# Substitutions in a nanobody designed against ClpS

The target was the ATP-dependent Clp protease adaptor ClpS from Bacteroidota.

Target sequence: MFIDQKTEGEVREEVISTTKDIKDLILFNDDVHTFDFVIKSLMRICSHSAEQAEQSAYIVHNNGKCTVKHGEVSKIKPMCKALTDQGLTAEVK

Starting nanobody (numbered sequentially, not by an antibody scheme): QVQLVESGGGLVQAGGSLRLSCAASGSISNLMAMGWYRQAPGKQRELVATIFKSGSTIYADSVKGRFTISRDNAKNTVYLQMNSLKPEDTAVYYCRHLDFNSYTNSDYWGQGTQVTVSS

All structures and binding effects described here were computed rather than measured.

## 1. R96N

Binder Arg96, in CDR3, only grazed target His61. Compared with the starting design, the binder carrying R96N showed a large gain in predicted affinity and became the working design. Asn96 made no steady target contact, but binder Asp107 gained packing against target His61, while binder Ser102 lost its packing on target Phe35. The benefit was probably indirect, arising from an adjustment of the loop.

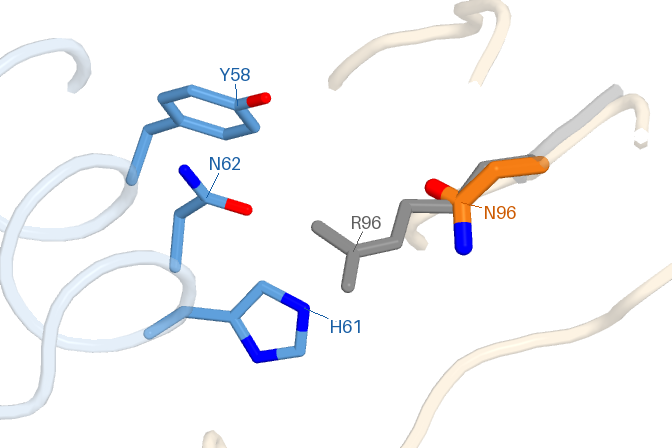
R96N near target Tyr58, His61 and Asn62, with the old side chain gray, the new one orange and target residues blue. Throughout, dashed lines are the polar contacts of just the one model drawn; the discussion ignores those that don't recur across predictions.

## 2. S102F+S106V

In CDR3, Ser102 shared a backbone hydrogen bond with target Phe35, and Ser106 brushed target Phe35 and His61. The pair left modelled binding about the same and was not kept. Phe102 retained the bond and added packing on Phe35, a gain perhaps offset by packing lost elsewhere on target Tyr58 and His61.

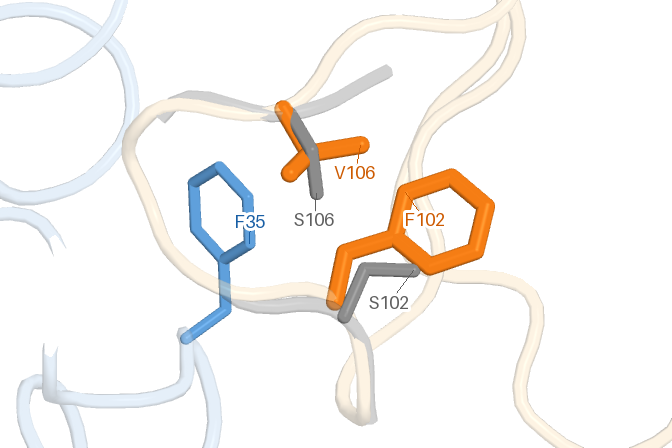
S102F+S106V beside target Phe35.

## 3. F100V+N105Q

CDR3 Phe100 lay against target Ile39 and Glu54 and bonded to the Asp36 backbone, while binder Asn105 rested on target Asp31. With F100V+N105Q in place, the binder was predicted to bind worse. Val100 made backbone bonds but no longer reached Ile39 or Glu54. That loss may have outweighed the added contact of Gln105 with target Asp30.

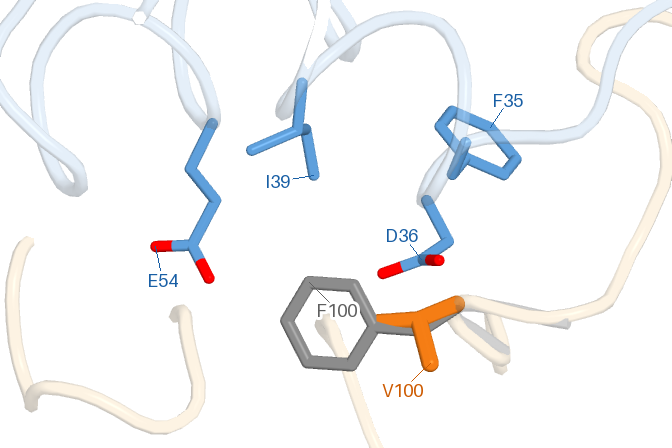
F100V with target Phe35, Asp36, Ile39 and Glu54.

## 4. Y103Q+T104F

CDR3 Tyr103 covered target Val32, His33 and Thr34, and its neighbor Thr104 hydrogen-bonded to target Asn29, Asp30, His33 and His61. Predicted binding of this variant was greatly diminished. Phe104 reached target Val38, Ala57 and Val60 but lacked the bonds to Asn29 and Asp30, while Gln103 only bonded to the target Asp31 backbone. The new hydrophobic contacts apparently could not make up for those lost.

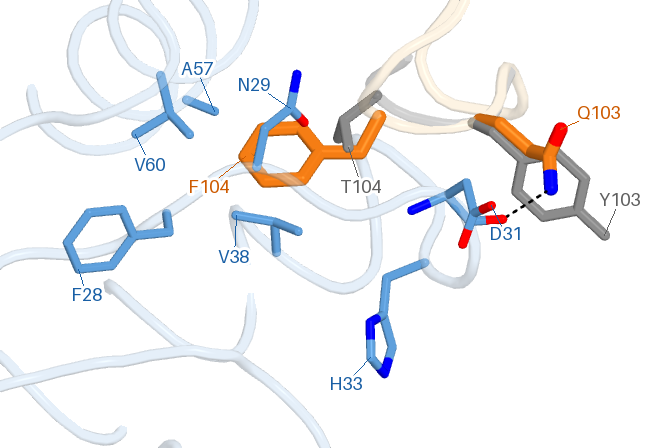
Y103Q+T104F among target residues including Asn29, Asp31, His33, Val38, Ala57 and Val60.

## 5. F100N+S106H

Binder Phe100 contacted target Asp36, Ile39 and Glu54, whereas Ser106 sat at the edge of the interface. As a result of F100N+S106H, computed affinity decreased sharply. Asn100 bonded to the target backbone at Phe35 and Asp36, and His106 had no stable partner. As with valine, backbone bonds seemed a poor replacement for the ring at position 100.

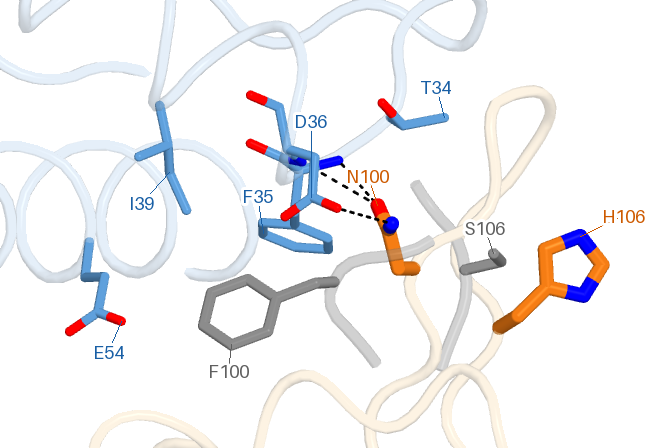
F100N+S106H with target Thr34, Phe35, Asp36, Ile39 and Glu54.

## 6. D99F+Y103I

CDR3 Asp99 scarcely met target Phe35, while binder Tyr103 lay along target Val32 to Thr34. The variant was expected to bind far less tightly than the working design. It could not be placed reliably on the target, so no contacts were available to explain the loss.

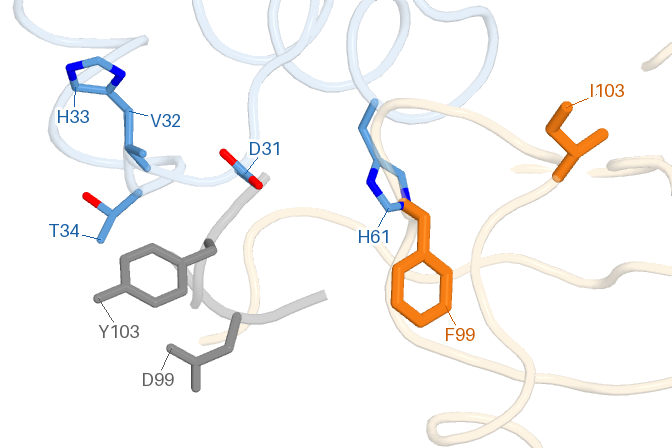
D99F+Y103I laid onto the earlier design's pose, with target Asp31 to Thr34 and His61.

## 7. L98P+D107A

CDR3 Leu98 nestled against target Phe35, Tyr58 and His61, and binder Asp107 hydrogen-bonded to that histidine. Relative to the working design, L98P+D107A showed a large loss of predicted affinity. The binder adopted a different pose, in which Pro98 engaged only Phe35 and Ala107 had no lasting contact. Proline's backbone constraint, the missing bond or both could have been responsible.

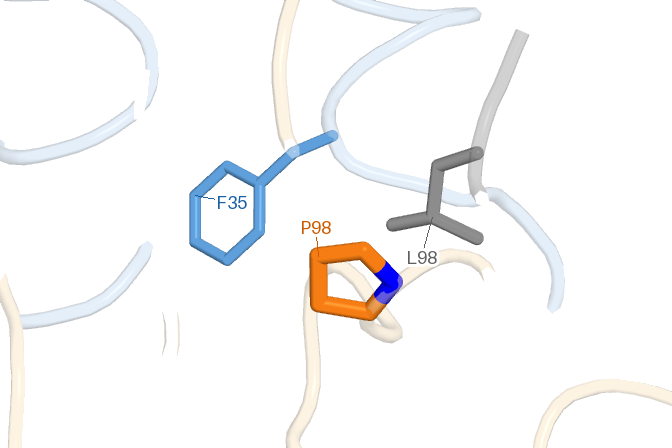
L98P beside target Phe35, with the old binder laid onto the new pose.

## 8. M32F+S106F

CDR1 Met32 sat against target Phe35, Ile39, Glu54 and Tyr58, while binder Ser106 lightly touched target Phe35 and His61. The substitutions strengthened modelled binding, and both entered the working design. Each phenylalanine kept its predecessor's partners, with Phe106 still marginal. A rigid ring at position 32 may have filled this largely hydrophobic patch better than flexible methionine, although neither substitution was tested alone.

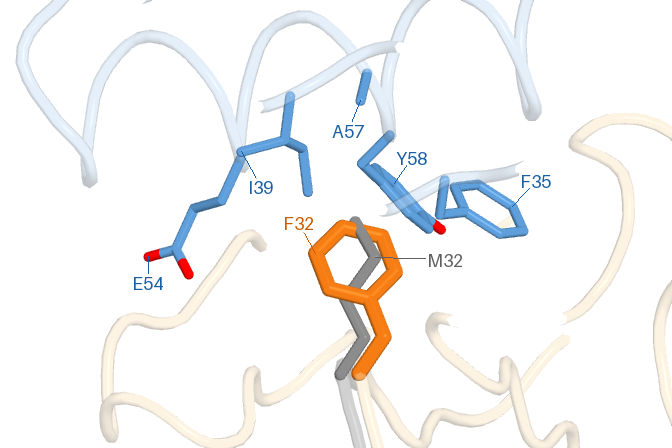
M32F with target Phe35, Ile39, Glu54, Ala57 and Tyr58.

## 9. F52Q+Y103N

CDR2 Phe52 leaned on the target helix at Glu54, Gln55 and Tyr58, and binder Tyr103 covered the target loop from Val32 to Thr34. With both rings replaced by amides, the binder was predicted to bind far worse. No dependable pose emerged, so lost aromatic packing remained only a plausible cause.

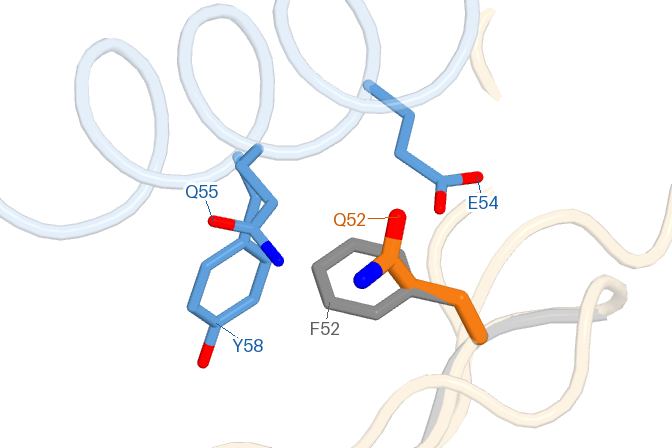
F52Q laid onto the earlier design's pose, with target Glu54, Gln55 and Tyr58.

## 10. Y103R+T104S

Binder Tyr103 rested on the same target loop, and binder Thr104 combined hydrogen bonds with packing on target Thr34, Phe35 and Val38. In this variant, computed binding was much diminished. Arg103 merely skimmed the loop, and Ser104 lost contact with target Asp30, Thr34 and Val38. Removing the ring and threonine's methyl group probably loosened the fit.

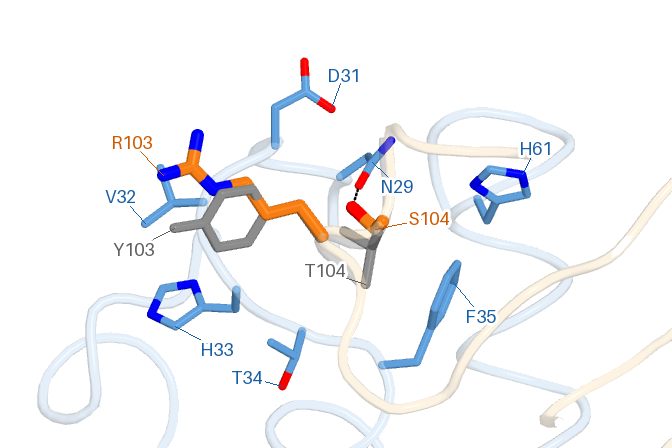
Y103R+T104S with target Asn29, Asp31 to Phe35 and His61.

## 11. N96R+D99S

Binder Asn96 had no steady partner, and binder Asp99 only grazed target Phe35. With N96R+D99S, predicted affinity increased, and the variant became the working design. The restored Arg96 hydrogen-bonded to target Asn62 in place of framework Tyr37, while Ser99 stayed peripheral. Binder Phe32, Ser54 and Phe100 gained contacts with target Ala57, Glu54 and Phe35, respectively, and framework Leu47 left target Tyr58. Because removing arginine had helped in variant 1, its value apparently depended on its surroundings, possibly including the loss of the negative charge at position 99.

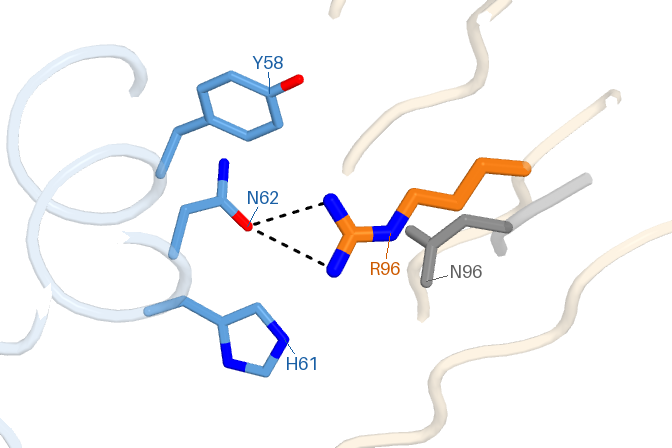
N96R near target Tyr58, His61 and Asn62.

## 12. S99L+F106L

Binder Ser99 and Phe106 each made only glancing contact with target Phe35. The double-leucine variant was predicted to bind far less tightly than the working design. Neither leucine gained a partner, and the contacts of binder Phe32 with target Ala57 and of the binder Ser54 backbone with target Glu54 disappeared. This suggested an indirect effect on how the binder sat.

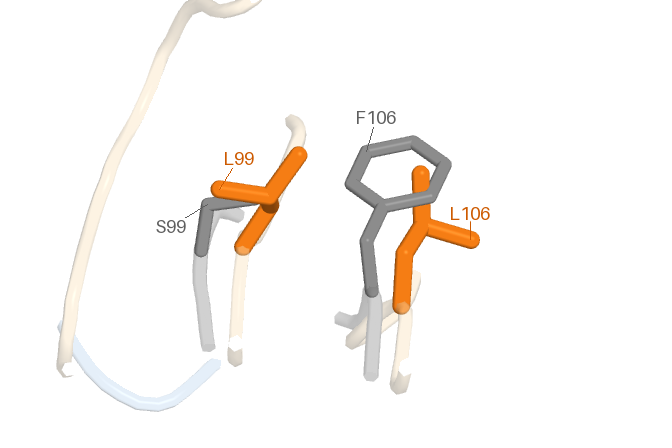
S99L+F106L, with no target residue close enough to be drawn.

## 13. S54A+L98I

CDR2 Ser54 bonded to target Glu54 through both backbone and side chain, and binder Leu98 touched target Phe35, Tyr58 and His61. Compared with the working design, this variant lost predicted affinity. Ala54 kept only the backbone bond, and Ile98 no longer reached His61. Either the missing hydroxyl or the altered branching could have accounted for the decline.

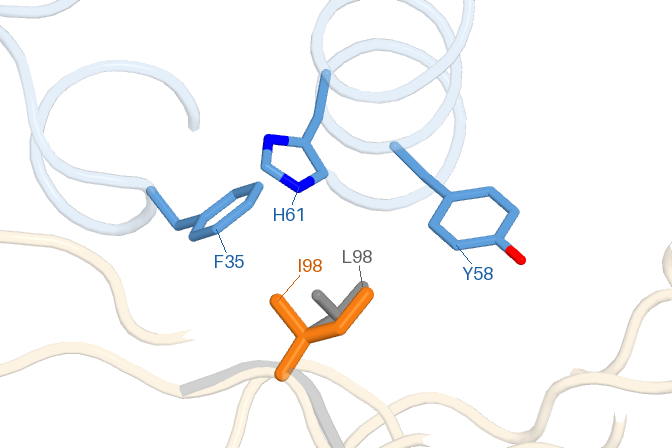
L98I with target Phe35, Tyr58 and His61.

## 14. Y103R+F106V

By this stage, binder Tyr103 only brushed target Val32 and Thr34, as binder Phe106 did target Phe35. The substitutions weakened modelled binding. Arg103 remained marginal and Val106 had no steady contact, while binder Phe100 gained packing on target Thr34. These small differences did not explain the result.

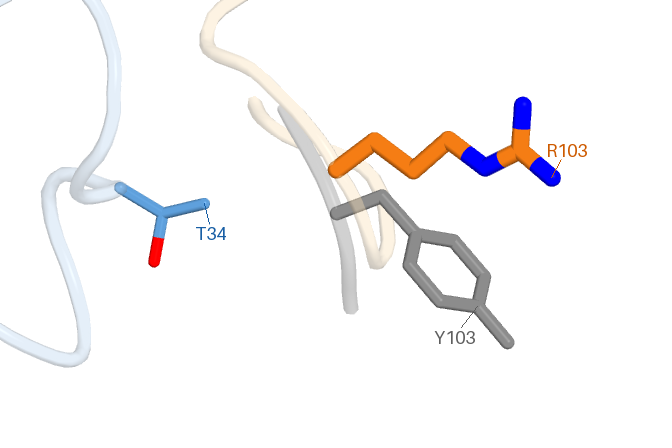
Y103R beside target Thr34.

## 15. T57S+R96T

CDR2 Thr57 had no regular target contact, whereas binder Arg96 bonded to target Asn62. With T57S+R96T in place, the binder was expected to bind worse. Neither new residue engaged the target. Framework contacts with Asn62 and Tyr58 returned, but contacts with target Glu51, Glu54 and Ala57 were lost. This partial reversal of variant 11 suggested that Arg96 helped set the binder's orientation.

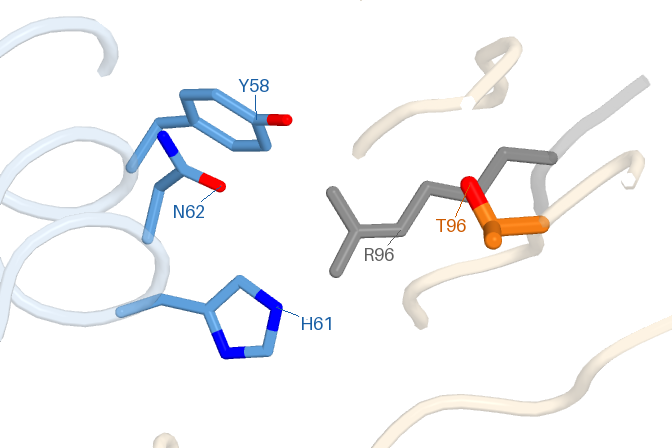
R96T near target Tyr58, His61 and Asn62.

## 16. N101S

CDR3 Asn101 lay just within reach of target Thr34. Predicted binding was essentially preserved in N101S, and the working design stayed unchanged. Ser101 made the same faint contact, consistent with a peripheral position that accepted either small polar residue.

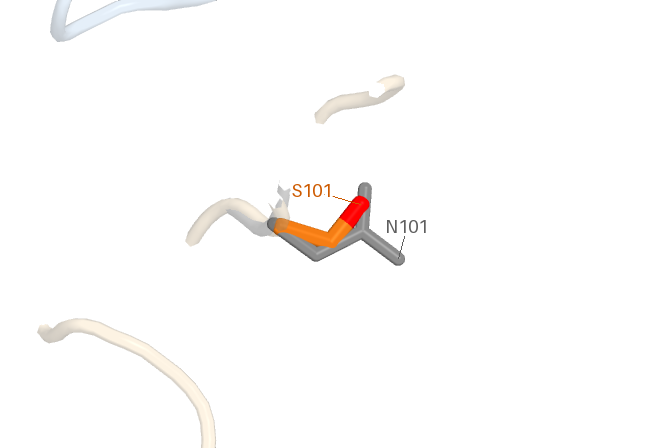
N101S, with no target residue near enough to be drawn.

## 17. N105S+D107S

Binder Asn105 now lay against target Thr34 and Phe35 and bonded to the latter's backbone, while binder Asp107 bonded to target His61. As a result of N105S+D107S, computed affinity fell steeply. Ser105 only grazed His61, and Ser107 had no stable partner. The serines were probably too short to maintain these hydrogen bonds.

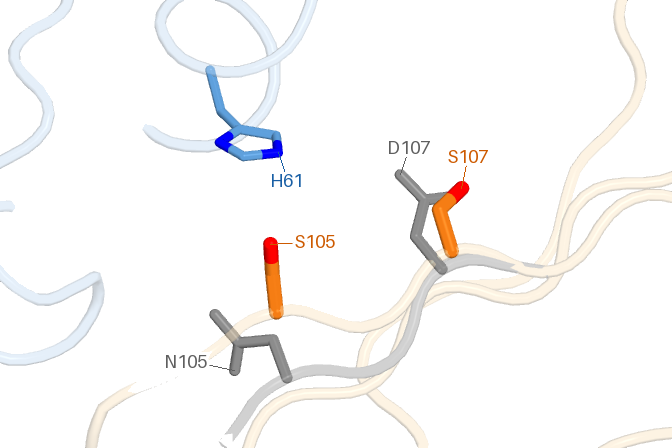
N105S+D107S near target His61, with the old binder laid onto the new pose.

## 18. F32D+F106W

Binder Phe32 occupied the patch formed by target Phe35, Ile39, Glu54, Ala57 and Tyr58, while binder Phe106 skimmed Phe35. The variant was predicted to bind far less tightly than the working design and yielded no trustworthy pose. A carboxylate among hydrophobic residues and beside Glu54 would likely be unfavorable, although the bulk of Trp106 may also have contributed.

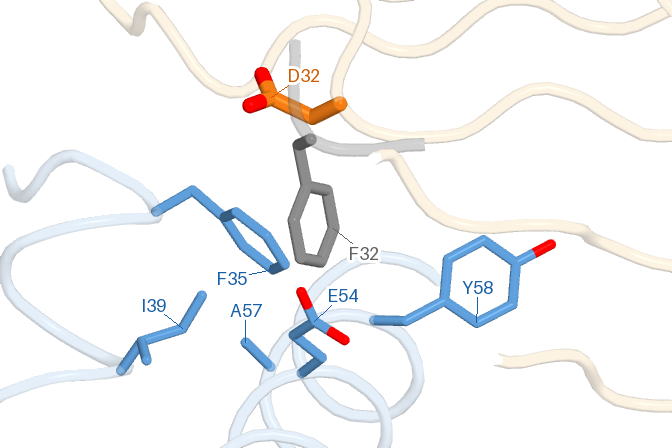
F32D with target Phe35, Ile39, Glu54, Ala57 and Tyr58.

## 19. S56Q+D107T

CDR2 Ser56 touched target Glu51 and bonded to target Glu54, and binder Asp107 bonded to target His61. Against the working design, S56Q+D107T showed a large loss of predicted affinity. Gln56 still engaged both glutamates, but Thr107 lost the histidine bond, and the binder Ser54 backbone lost its bond to Glu54. Either broken bond may have mattered.

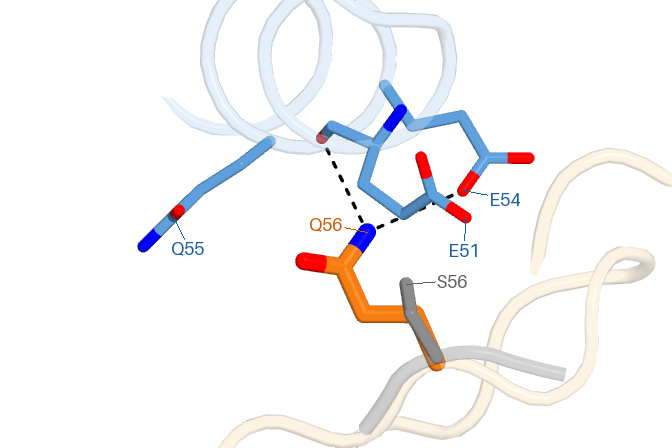
S56Q with target Glu51, Glu54 and Gln55.

## The final design and what the predictions favored

The best design was variant 11, which differed from the start by M32F+D99S+S106F. It was predicted to bind far better than the starting nanobody, and its interface was modelled with confidence.

Final sequence: QVQLVESGGGLVQAGGSLRLSCAASGSISNLFAMGWYRQAPGKQRELVATIFKSGSTIYADSVKGRFTISRDNAKNTVYLQMNSLKPEDTAVYYCRHLSFNSYTNFDYWGQGTQVTVSS

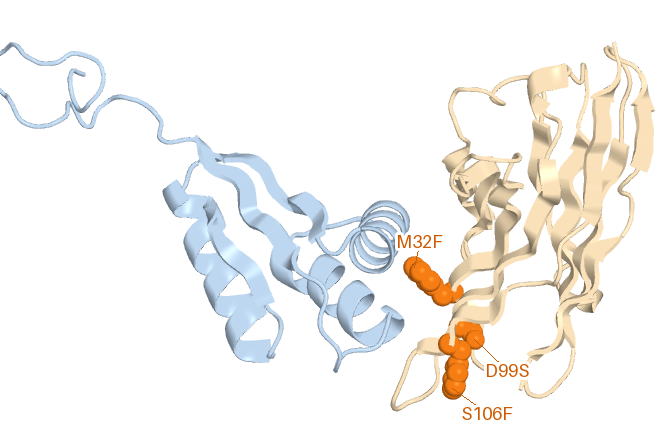
The final complex, with the target pale blue, the binder pale orange and side chains that differ from the start as orange spheres.

The predictions favored a hydrophobic core over target Phe35, Ile39 and Tyr58. The binder supplied aromatic rings at positions 32, 52 and 100 and leucine at 98, with Tyr37, Thr50 and Ile58 also meeting target Tyr58. Around this core, they favored polar side chains of suitable reach: binder Ser54 and Ser56 for target Glu54, Asn105 for the target Phe35 backbone, and Asp107 for target His61. Binder Arg96, bonded to target Asn62, was favored in the final context but not the initial one.

Variants that put polar or smaller residues in the core, or shortened the hydrogen-bonding side chains at 54, 105 and 107, were disfavored. So was every variant that replaced binder Tyr103, Thr104 or Phe106, although these were not among the main final contacts, so a light contact did not mark a position as free to change. Because most substitutions came in pairs, these preferences applied more firmly to combinations than to single residues.